# Swaps in a minibinder against a DUF3006 protein

The target is a DUF3006 domain-containing protein from Bacillaceae.

Target sequence: MRILGCIDRIVDQQNAVIVIEQLKKEITVPILSLPQGSKEGSWLTFELTNQKAGNFKLQSEITFEKNKVIEEKLDQLRAKRTTSKFQRNTN

Starting binder sequence: SDKTYERIIRREPGDGPDPARTIATRFIRFLRMEGLTDYGKPFKEASVSIRTPAGIQRYSGPMSADDILEALLEAPPPLSATIRLRQ

Here is the predicted structure of the unmutated complex.
């Protein structure tokens, strides 16, 4: 079964914690089993068979799109702070 | 039929290099997983407790996801935030 997950954090420079949103679960896998370039925030697909995860592939387009959403949200909040404070003071 | 949602959001010293991005990613993931994606709409009730080395910051009342994220981003990391939401 092909699963989409995201690396949440790297522990002791040895293990990656991957969040699987559709299953509301986390798994922990060795970094050595992950593609080169895997890091916090990387999205990847993998096979989950007999409770073992393998055949990991980086999903660069998904990673770019998800990062863009986060950046847009952060930018919106920065703009809201400046604009809202100005608007509230014009009464 | 009111639903209650709860999550602890952390940013620890060993997490990635950008605290704001880490906090936003983890909070938005929580919202996405629970189907709470109308970020400007206030919840009927929100309770947010943010623990930092400087102390605890507490918020309660109708807050939107955007309001909560603003509060999380203003707190100095490392932090541990307990978030309870009632839709």
């Amino acid at each position: 079964m092909r699963i989409l997950g995201c690396i949440d954090r790297i522990v002791d420079q040895q293990n990656a914690v991957i969040v699987i949103e559709q299953l509301k679960k986390e798994i922990t896998v060795p970094i050595l089993s992950l593609p080169q370039g895997s890091k916090e925030g990387s999205w990847l697909t993998f096979e989950l068979t007999n409770q073992k995860a393998g055949n990991f592939k980086l999903q660069s387009e998904i990673t770019f799109e998800k990062n863009k959403v986060i950046e847009e949200k952060l930018d919106q909040l920065r703009a809201k702070r400046t604009t809202s404070k100005f608007q509230r003071n014009t009464n | 039929s009111d639903k209650t949602y709860e999550r602890i959001i952390r940013r620890e010293p060993g997490d990635g290099p950008d605290p704001a991005r880490t906090i936003a990613t983890r909070f938005i993931r929580f919202l996405r997983m629970e189907g709470l994606t109308d970020y400007g709409k206030p919840f009927k009730e929100a309770s947010v407790s943010i623990r930092t080395p400087a102390g605890i910051q507490r918020y309660s009342g109708p807050m939107s996801a955007d309001d909560i994220l603003e509060a999380l981003l203003e707190a100095p990391p490392p932090l541990s935030a307990t978030i309870r939401l009632r839709q």

Every structure and binding effect described here is computed; nothing has been measured.

## Round 1

Q: The template, meaning the best design so far, begins as the starting binder. In what direction, if any, does the swap D66->W move its binding?

A: Downward, by prediction. In the binder's second helix, D66 forms a salt bridge with target K73 and rests against target L77. Tryptophan lies against target V69 and K73 but cannot pair charges, and binder L69 loses its hold on target K73 and L77. The new packing seems a poor trade, so D66 stays.

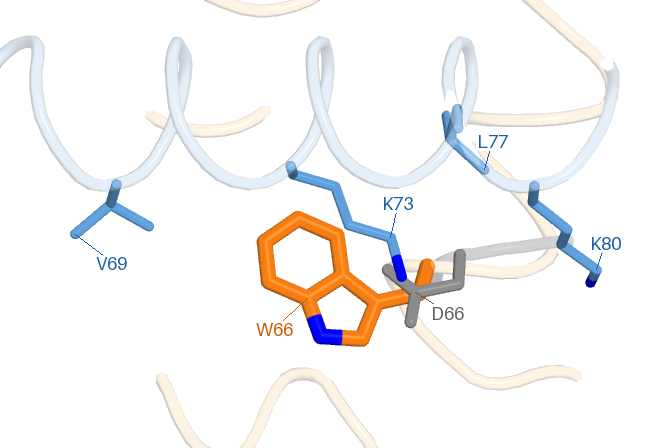
D66->W beside target V69, K73, L77 and K80, with the old side chain gray, the new one orange and target residues blue. These views use one predicted model apiece and draw its polar contacts as dashes; only those that persist from model to model count as bonds in the text.

## Round 2

Q: Compared with the template, does the R32->Y version have improved binding?

A: No, predicted binding declines. R32, in the binder's first helix, pairs with target E21 while sitting near the like charge of target K66. Tyrosine instead meets target W43, I62 and K66, and the binder shifts. The lost salt bridge may matter more than the relief from repulsion.

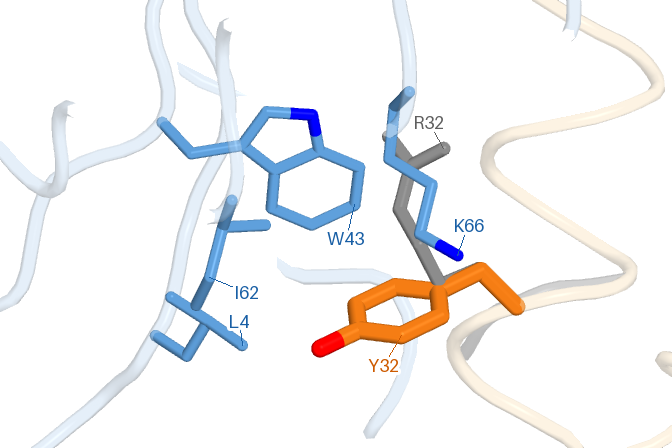
R32->Y with target L4, W43, I62 and K66, the old binder overlaid on the new pose.

## Round 3

Q: Does the M33->D variant lose or gain affinity relative to the template?

A: It loses a great deal of predicted affinity. M33, in the binder's first helix, nestles against target E21 and K24. Aspartate gains a salt bridge with that lysine but puts a negative charge beside the glutamate, which loses its bridge to binder R32. An acid probably upsets the local charge pairing.

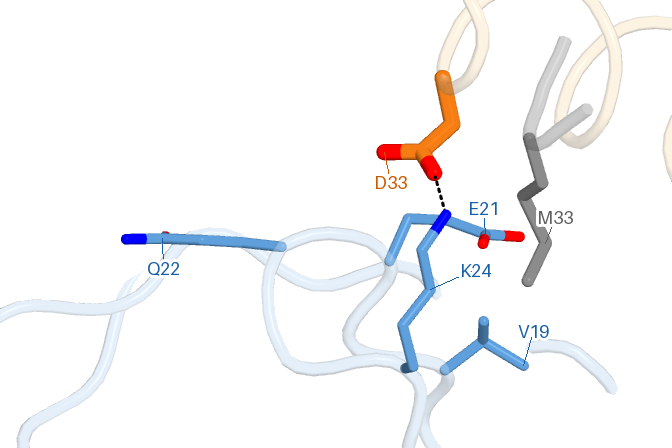
M33->D with target V19, E21, Q22 and K24.

## Round 4

Q: Does E74->S undermine what the template already does well?

A: No, it is predicted to keep pace. E74, in the binder's second helix, forms a salt bridge with target R81, whereas serine makes no lasting contact. That bridge appears dispensable, but with nothing gained, the template keeps E74.

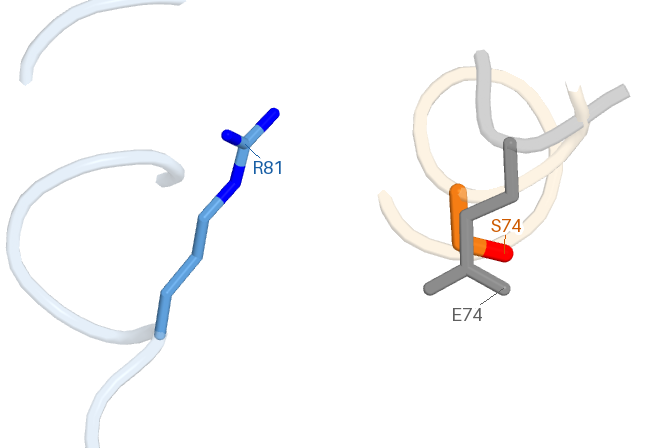
E74->S with target R81.

## Round 5

Q: If A20->L is the only difference from the template, does binding remain the same?

A: No, it is expected to decrease. A20, in the binder's first helix, only grazes target L74. The bulkier leucine brushes target L74 and R81 without settling against either. These faint contacts do not explain the decline.

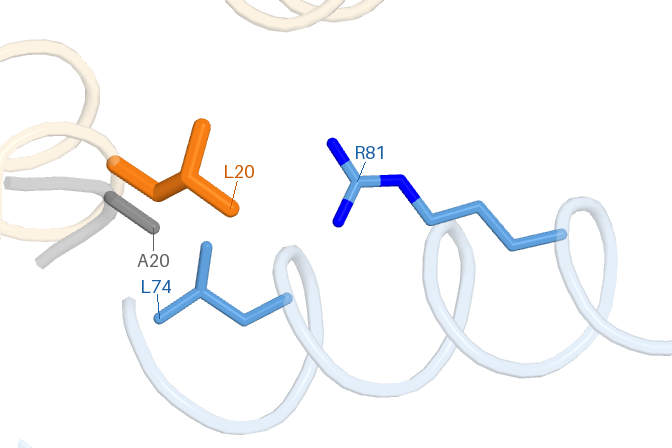
A20->L with target L74 and R81.

## Round 6

Q: Which way, if any, does D66->A move binding?

A: Downward, in the model. Alanine gives up the salt bridge with target K73 and scarcely reaches target L77, while binder L69 also parts from that lysine. With large and small neutral replacements both falling short, aspartate's charge is likely what counts.

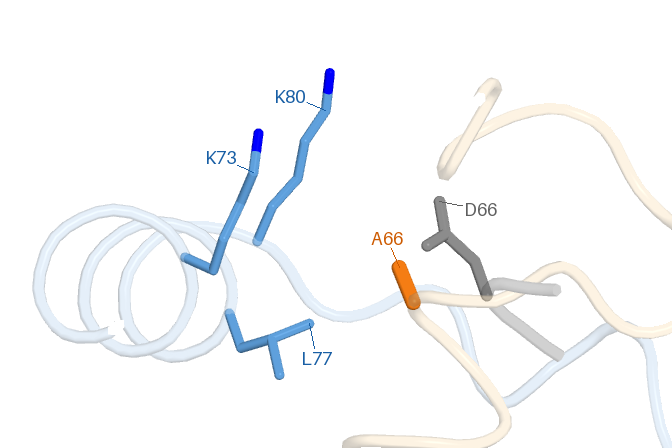
D66->A with target K73, L77 and K80.

## Round 7

Q: Does the R26->K version bind better than the template?

A: No, computed binding declines sharply. R26, in the binder's first helix, forms a salt bridge with target D8. Lysine still touches that aspartate and hydrogen-bonds to its backbone, but pairs its charge with target E40. Binder R29 also loses packing against target D8 and E21. Positive charge alone seems insufficient; arginine's reach and flat, branched tip may matter.

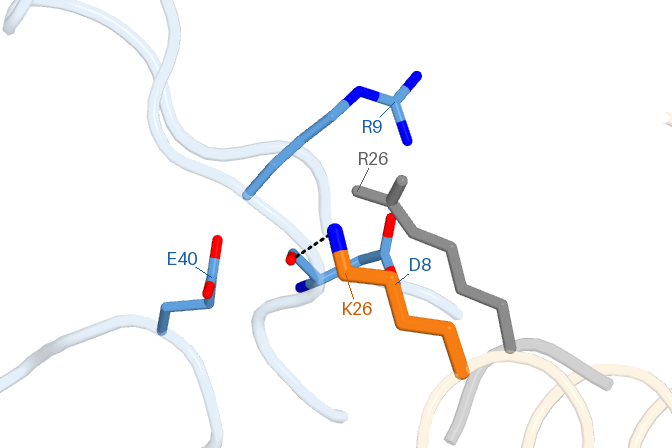
R26->K with target D8, R9 and E40.

## Round 8

Q: Is affinity gained or lost with M33->Y?

A: Much of the predicted affinity is lost. Tyrosine keeps methionine's contacts with target E21 and K24, adds target V19, and hydrogen-bonds to the backbone of target K24 and K25. However, binder R26 switches its salt bridge from target D8 to E40. Fitting the rigid ring may disturb more valuable interactions along the helix.

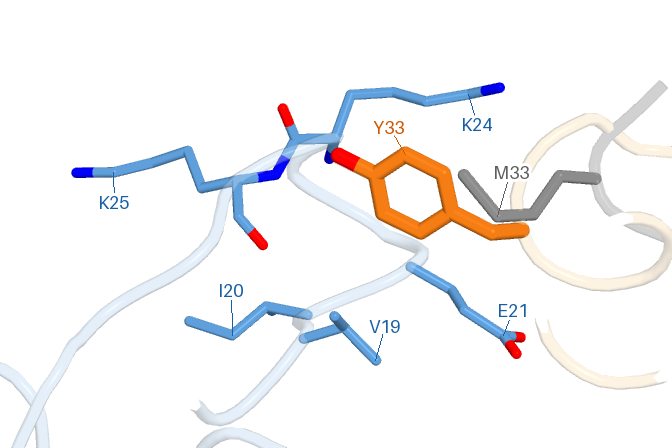
M33->Y with target V19, I20, E21, K24 and K25.

## Round 9

Q: Does R26->D undermine the template's hold on the target?

A: Yes, severely, according to the prediction. The salt bridge with target D8 disappears, and the new aspartate finds no steady partner. A short, negative side chain is presumably ill suited to facing another acid.

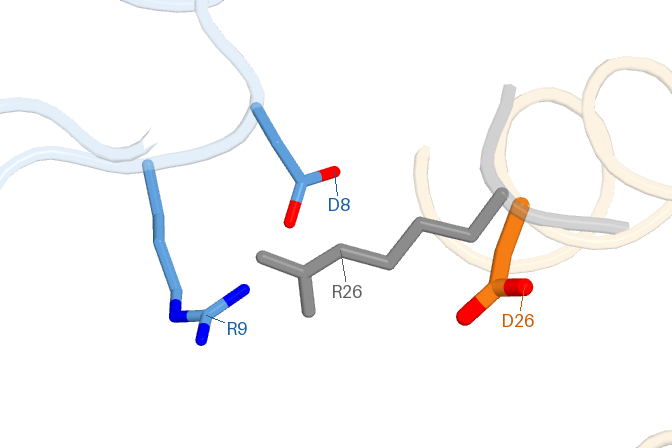
R26->D with target D8 and R9.

## Round 10

Q: With A20->I as the only change, does binding stay the same?

A: No, modelled binding decreases. Isoleucine sits against target L74, which alanine only skims, so the contacts offer no clear cause. Since leucine also falls short, bulk may be unwelcome here, or alanine's strong preference for helices may help.

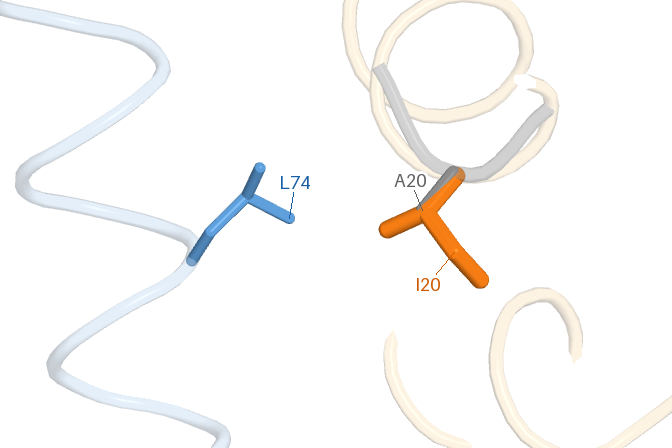
A20->I with target L74.

## Round 11

Q: In what direction, if any, does E70->Q move binding?

A: Upward, by prediction, and this design becomes the template. E70, in the binder's second helix, lightly touches target L77, K80 and R81; glutamine brushes only the first two. Elsewhere, binder Y59 gains contact with target R88. That might contribute, but the local contacts do not explain why removing an acid near positive residues helps.

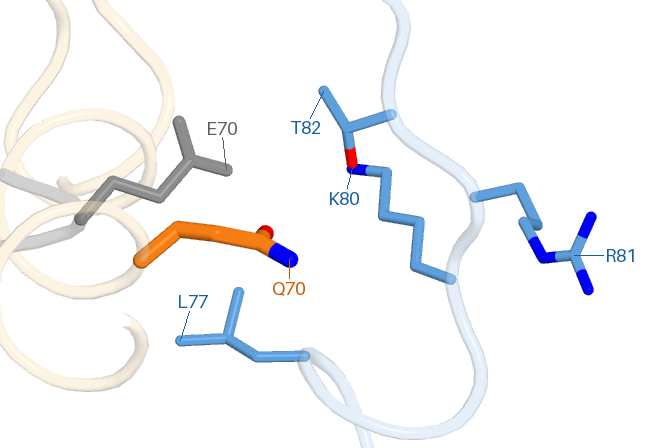
E70->Q with target L77, K80, R81 and T82.

## Round 12

Q: Compared with the template, now carrying Q70, does S49->E improve binding?

A: No, predicted binding is on a par, and S49 stays. Neither side chain makes lasting target contact from this spot in the binder's second strand. Binder Y59 leaves target R88 at no evident cost, which casts doubt on that contact's importance.

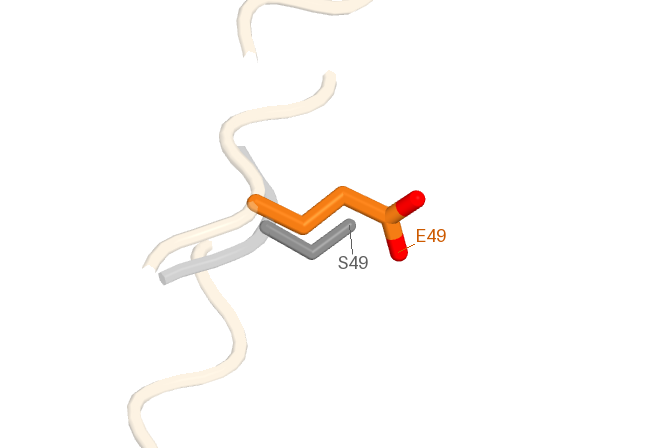
S49->E, with no target residue near enough to draw.

## Round 13

Q: Does the A20->M variant lose or gain affinity?

A: It is expected to lose affinity. Alanine and methionine both just graze target L74 and R78, so the longer chain adds no firm contact. Three larger hydrophobic residues now trail alanine, suggesting that this position prefers something small.

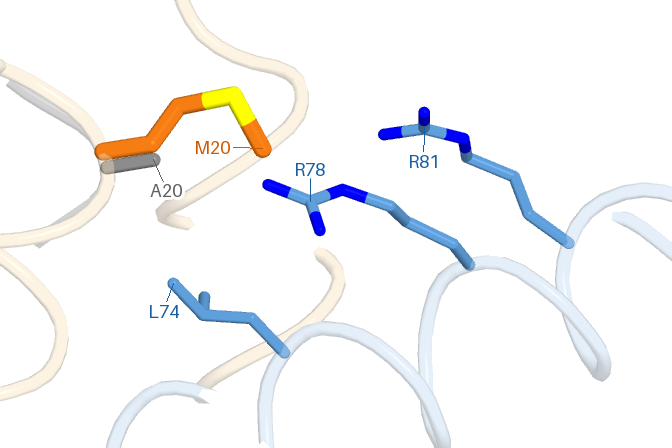
A20->M with target L74, R78 and R81.

## Round 14

Q: Does R26->L undercut what the template does well?

A: Yes, predicted binding falls steeply. Arginine pairs with target D8 despite the nearby positive charge of target R9; leucine holds on to nothing. The binder shifts, its R29 loses a salt bridge to target D8, and its G16 loses a backbone hydrogen bond to target E40. A hydrophobic residue apparently cannot anchor this charged patch.

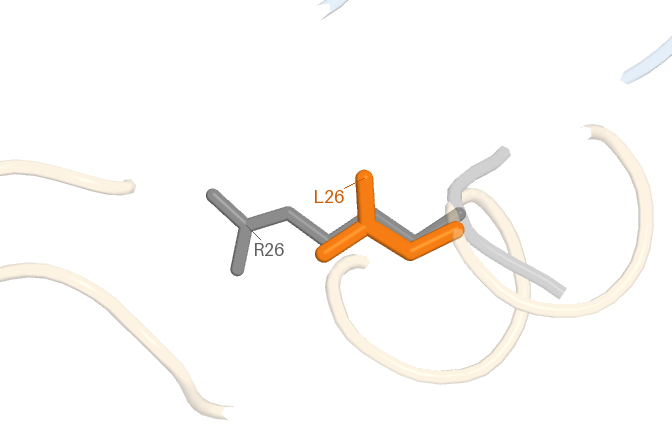
R26->L, with the old binder overlaid on the new pose and no target residue near enough to draw.

## Round 15

Q: If R26->K is the only difference from the template that carries Q70, does binding remain the same?

A: No, computed binding again drops greatly. As in round 7, lysine exchanges the salt bridge to target D8 for one to E40 and a hydrogen bond to the D8 backbone. The repeat supports a specific need for arginine.

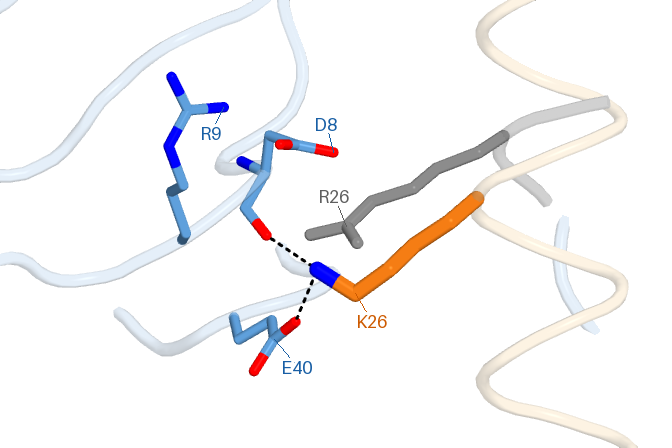
R26->K with target D8, R9 and E40.

## Round 16

Q: Which way, if any, does R29->A move binding?

A: Far downward, in the model. From the binder's first helix, R29 lies across target D8, V19 and E21 and forms a salt bridge with the aspartate. Alanine hardly reaches the glutamate. Losing both packing and charge pairing probably accounts for the large drop.

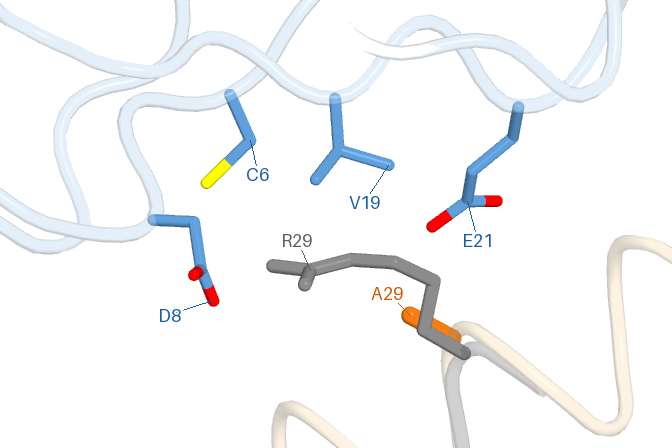
R29->A with target C6, D8, V19 and E21.

## Round 17

Q: Does the L79->E version improve on the template's binding?

A: Yes, predicted binding improves, and E79 joins Q70 in the template. Neither leucine nor glutamate steadily touches the target from this site in the binder's fourth strand, yet the pose shifts. Binder R7 pairs with target E26, and binder E12 meets target R9. Meanwhile, binder R26 loses its salt bridge to target D8, and binder G16 its hydrogen bond to target E40. The benefit seems indirect, and its cause is unclear.

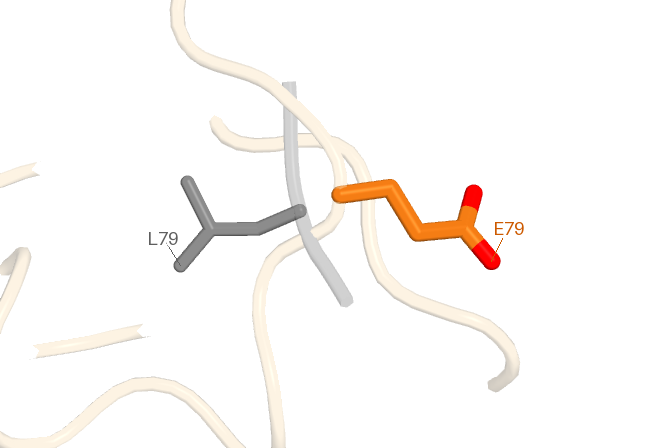
L79->E, with the old binder overlaid on the new pose and no target residue near enough to draw.

## Round 18

Q: Relative to this new template, does R29->Y lose or gain affinity?

A: It loses heavily in predicted affinity. In the shifted pose, arginine rests on target C6 and D8, hydrogen-bonds to the latter's backbone, and forms salt bridges with target D8 and E40. Tyrosine keeps the packing and adds target I70, but loses those polar links. As alanine also fares badly, the charged tip looks central.

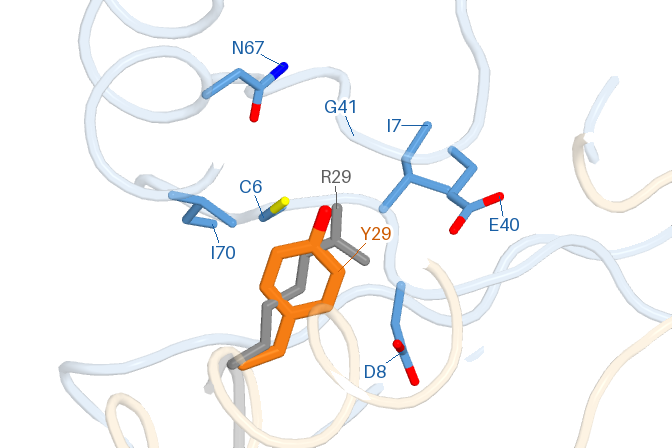
R29->Y with target residues including C6, D8, E40 and I70.

## Round 19

Q: Does E34->L undermine the template's binding?

A: No, it keeps pace in the prediction, and E34 stays. This residue of the binder's first helix pairs with target K24 in the starting design but now only brushes it, as does leucine. There is probably little left to lose.

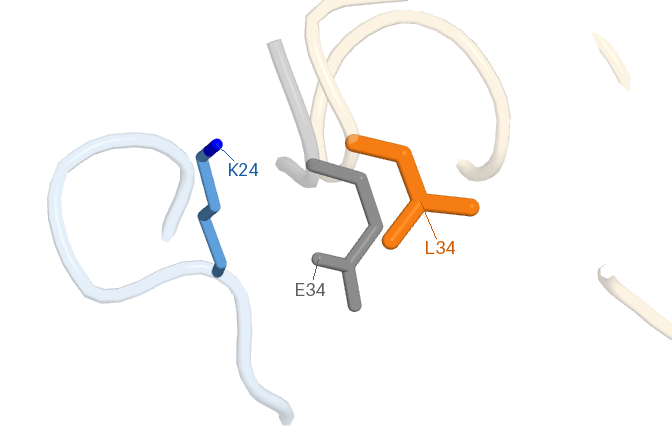
E34->L with target K24.

## What this target wants

The best design carries E70->Q and L79->E. It is predicted to bind far better than the start, with a confidently modelled interface.

Final binder sequence: SDKTYERIIRREPGDGPDPARTIATRFIRFLRMEGLTDYGKPFKEASVSIRTPAGIQRYSGPMSADDILQALLEAPPPESATIRLRQ

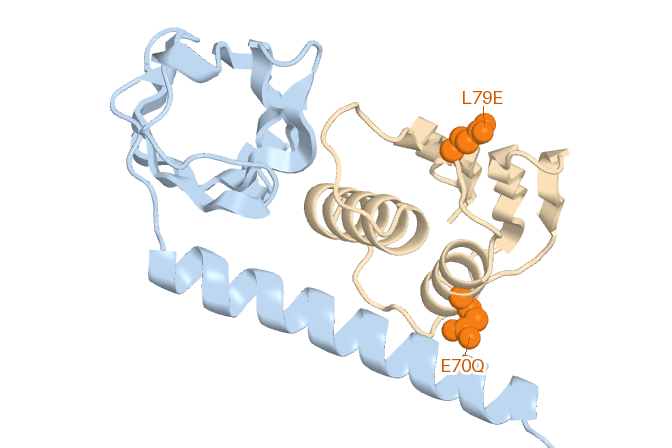
The whole final complex, with the target pale blue, the binder pale orange and the side chains from E70->Q and L79->E as orange spheres.

The predictions favor arginines along the binder's first helix, facing the target's acids. Binder R29 bridges target D8 and E40, and binder R32 pairs with target E21. Binder R26 ends up against target D8 and R9, hydrogen-bonded to the D8 backbone; in the earlier pose, even lysine cannot replace it. Position 33 favors flexible methionine, lying on target V19 and K24 through E26, over an acid or an aromatic ring.

Against the target's helical face, the predictions favor small alanine at binder position 20 and aspartate at 66, paired with target K73. Binder I28, L69 and L73 cover target I70, L74 and L77, though no swap tests them. Neutral glutamine is preferred at binder position 70 and glutamate at 79, for reasons the contacts leave open, while positions 34, 49 and 74 each tolerate the one swap tried.

Above all, the predictions argue against replacing binder R26, R29 or M33, enlarging binder A20, or trading the salt bridges of binder R32 and D66 for aromatic packing.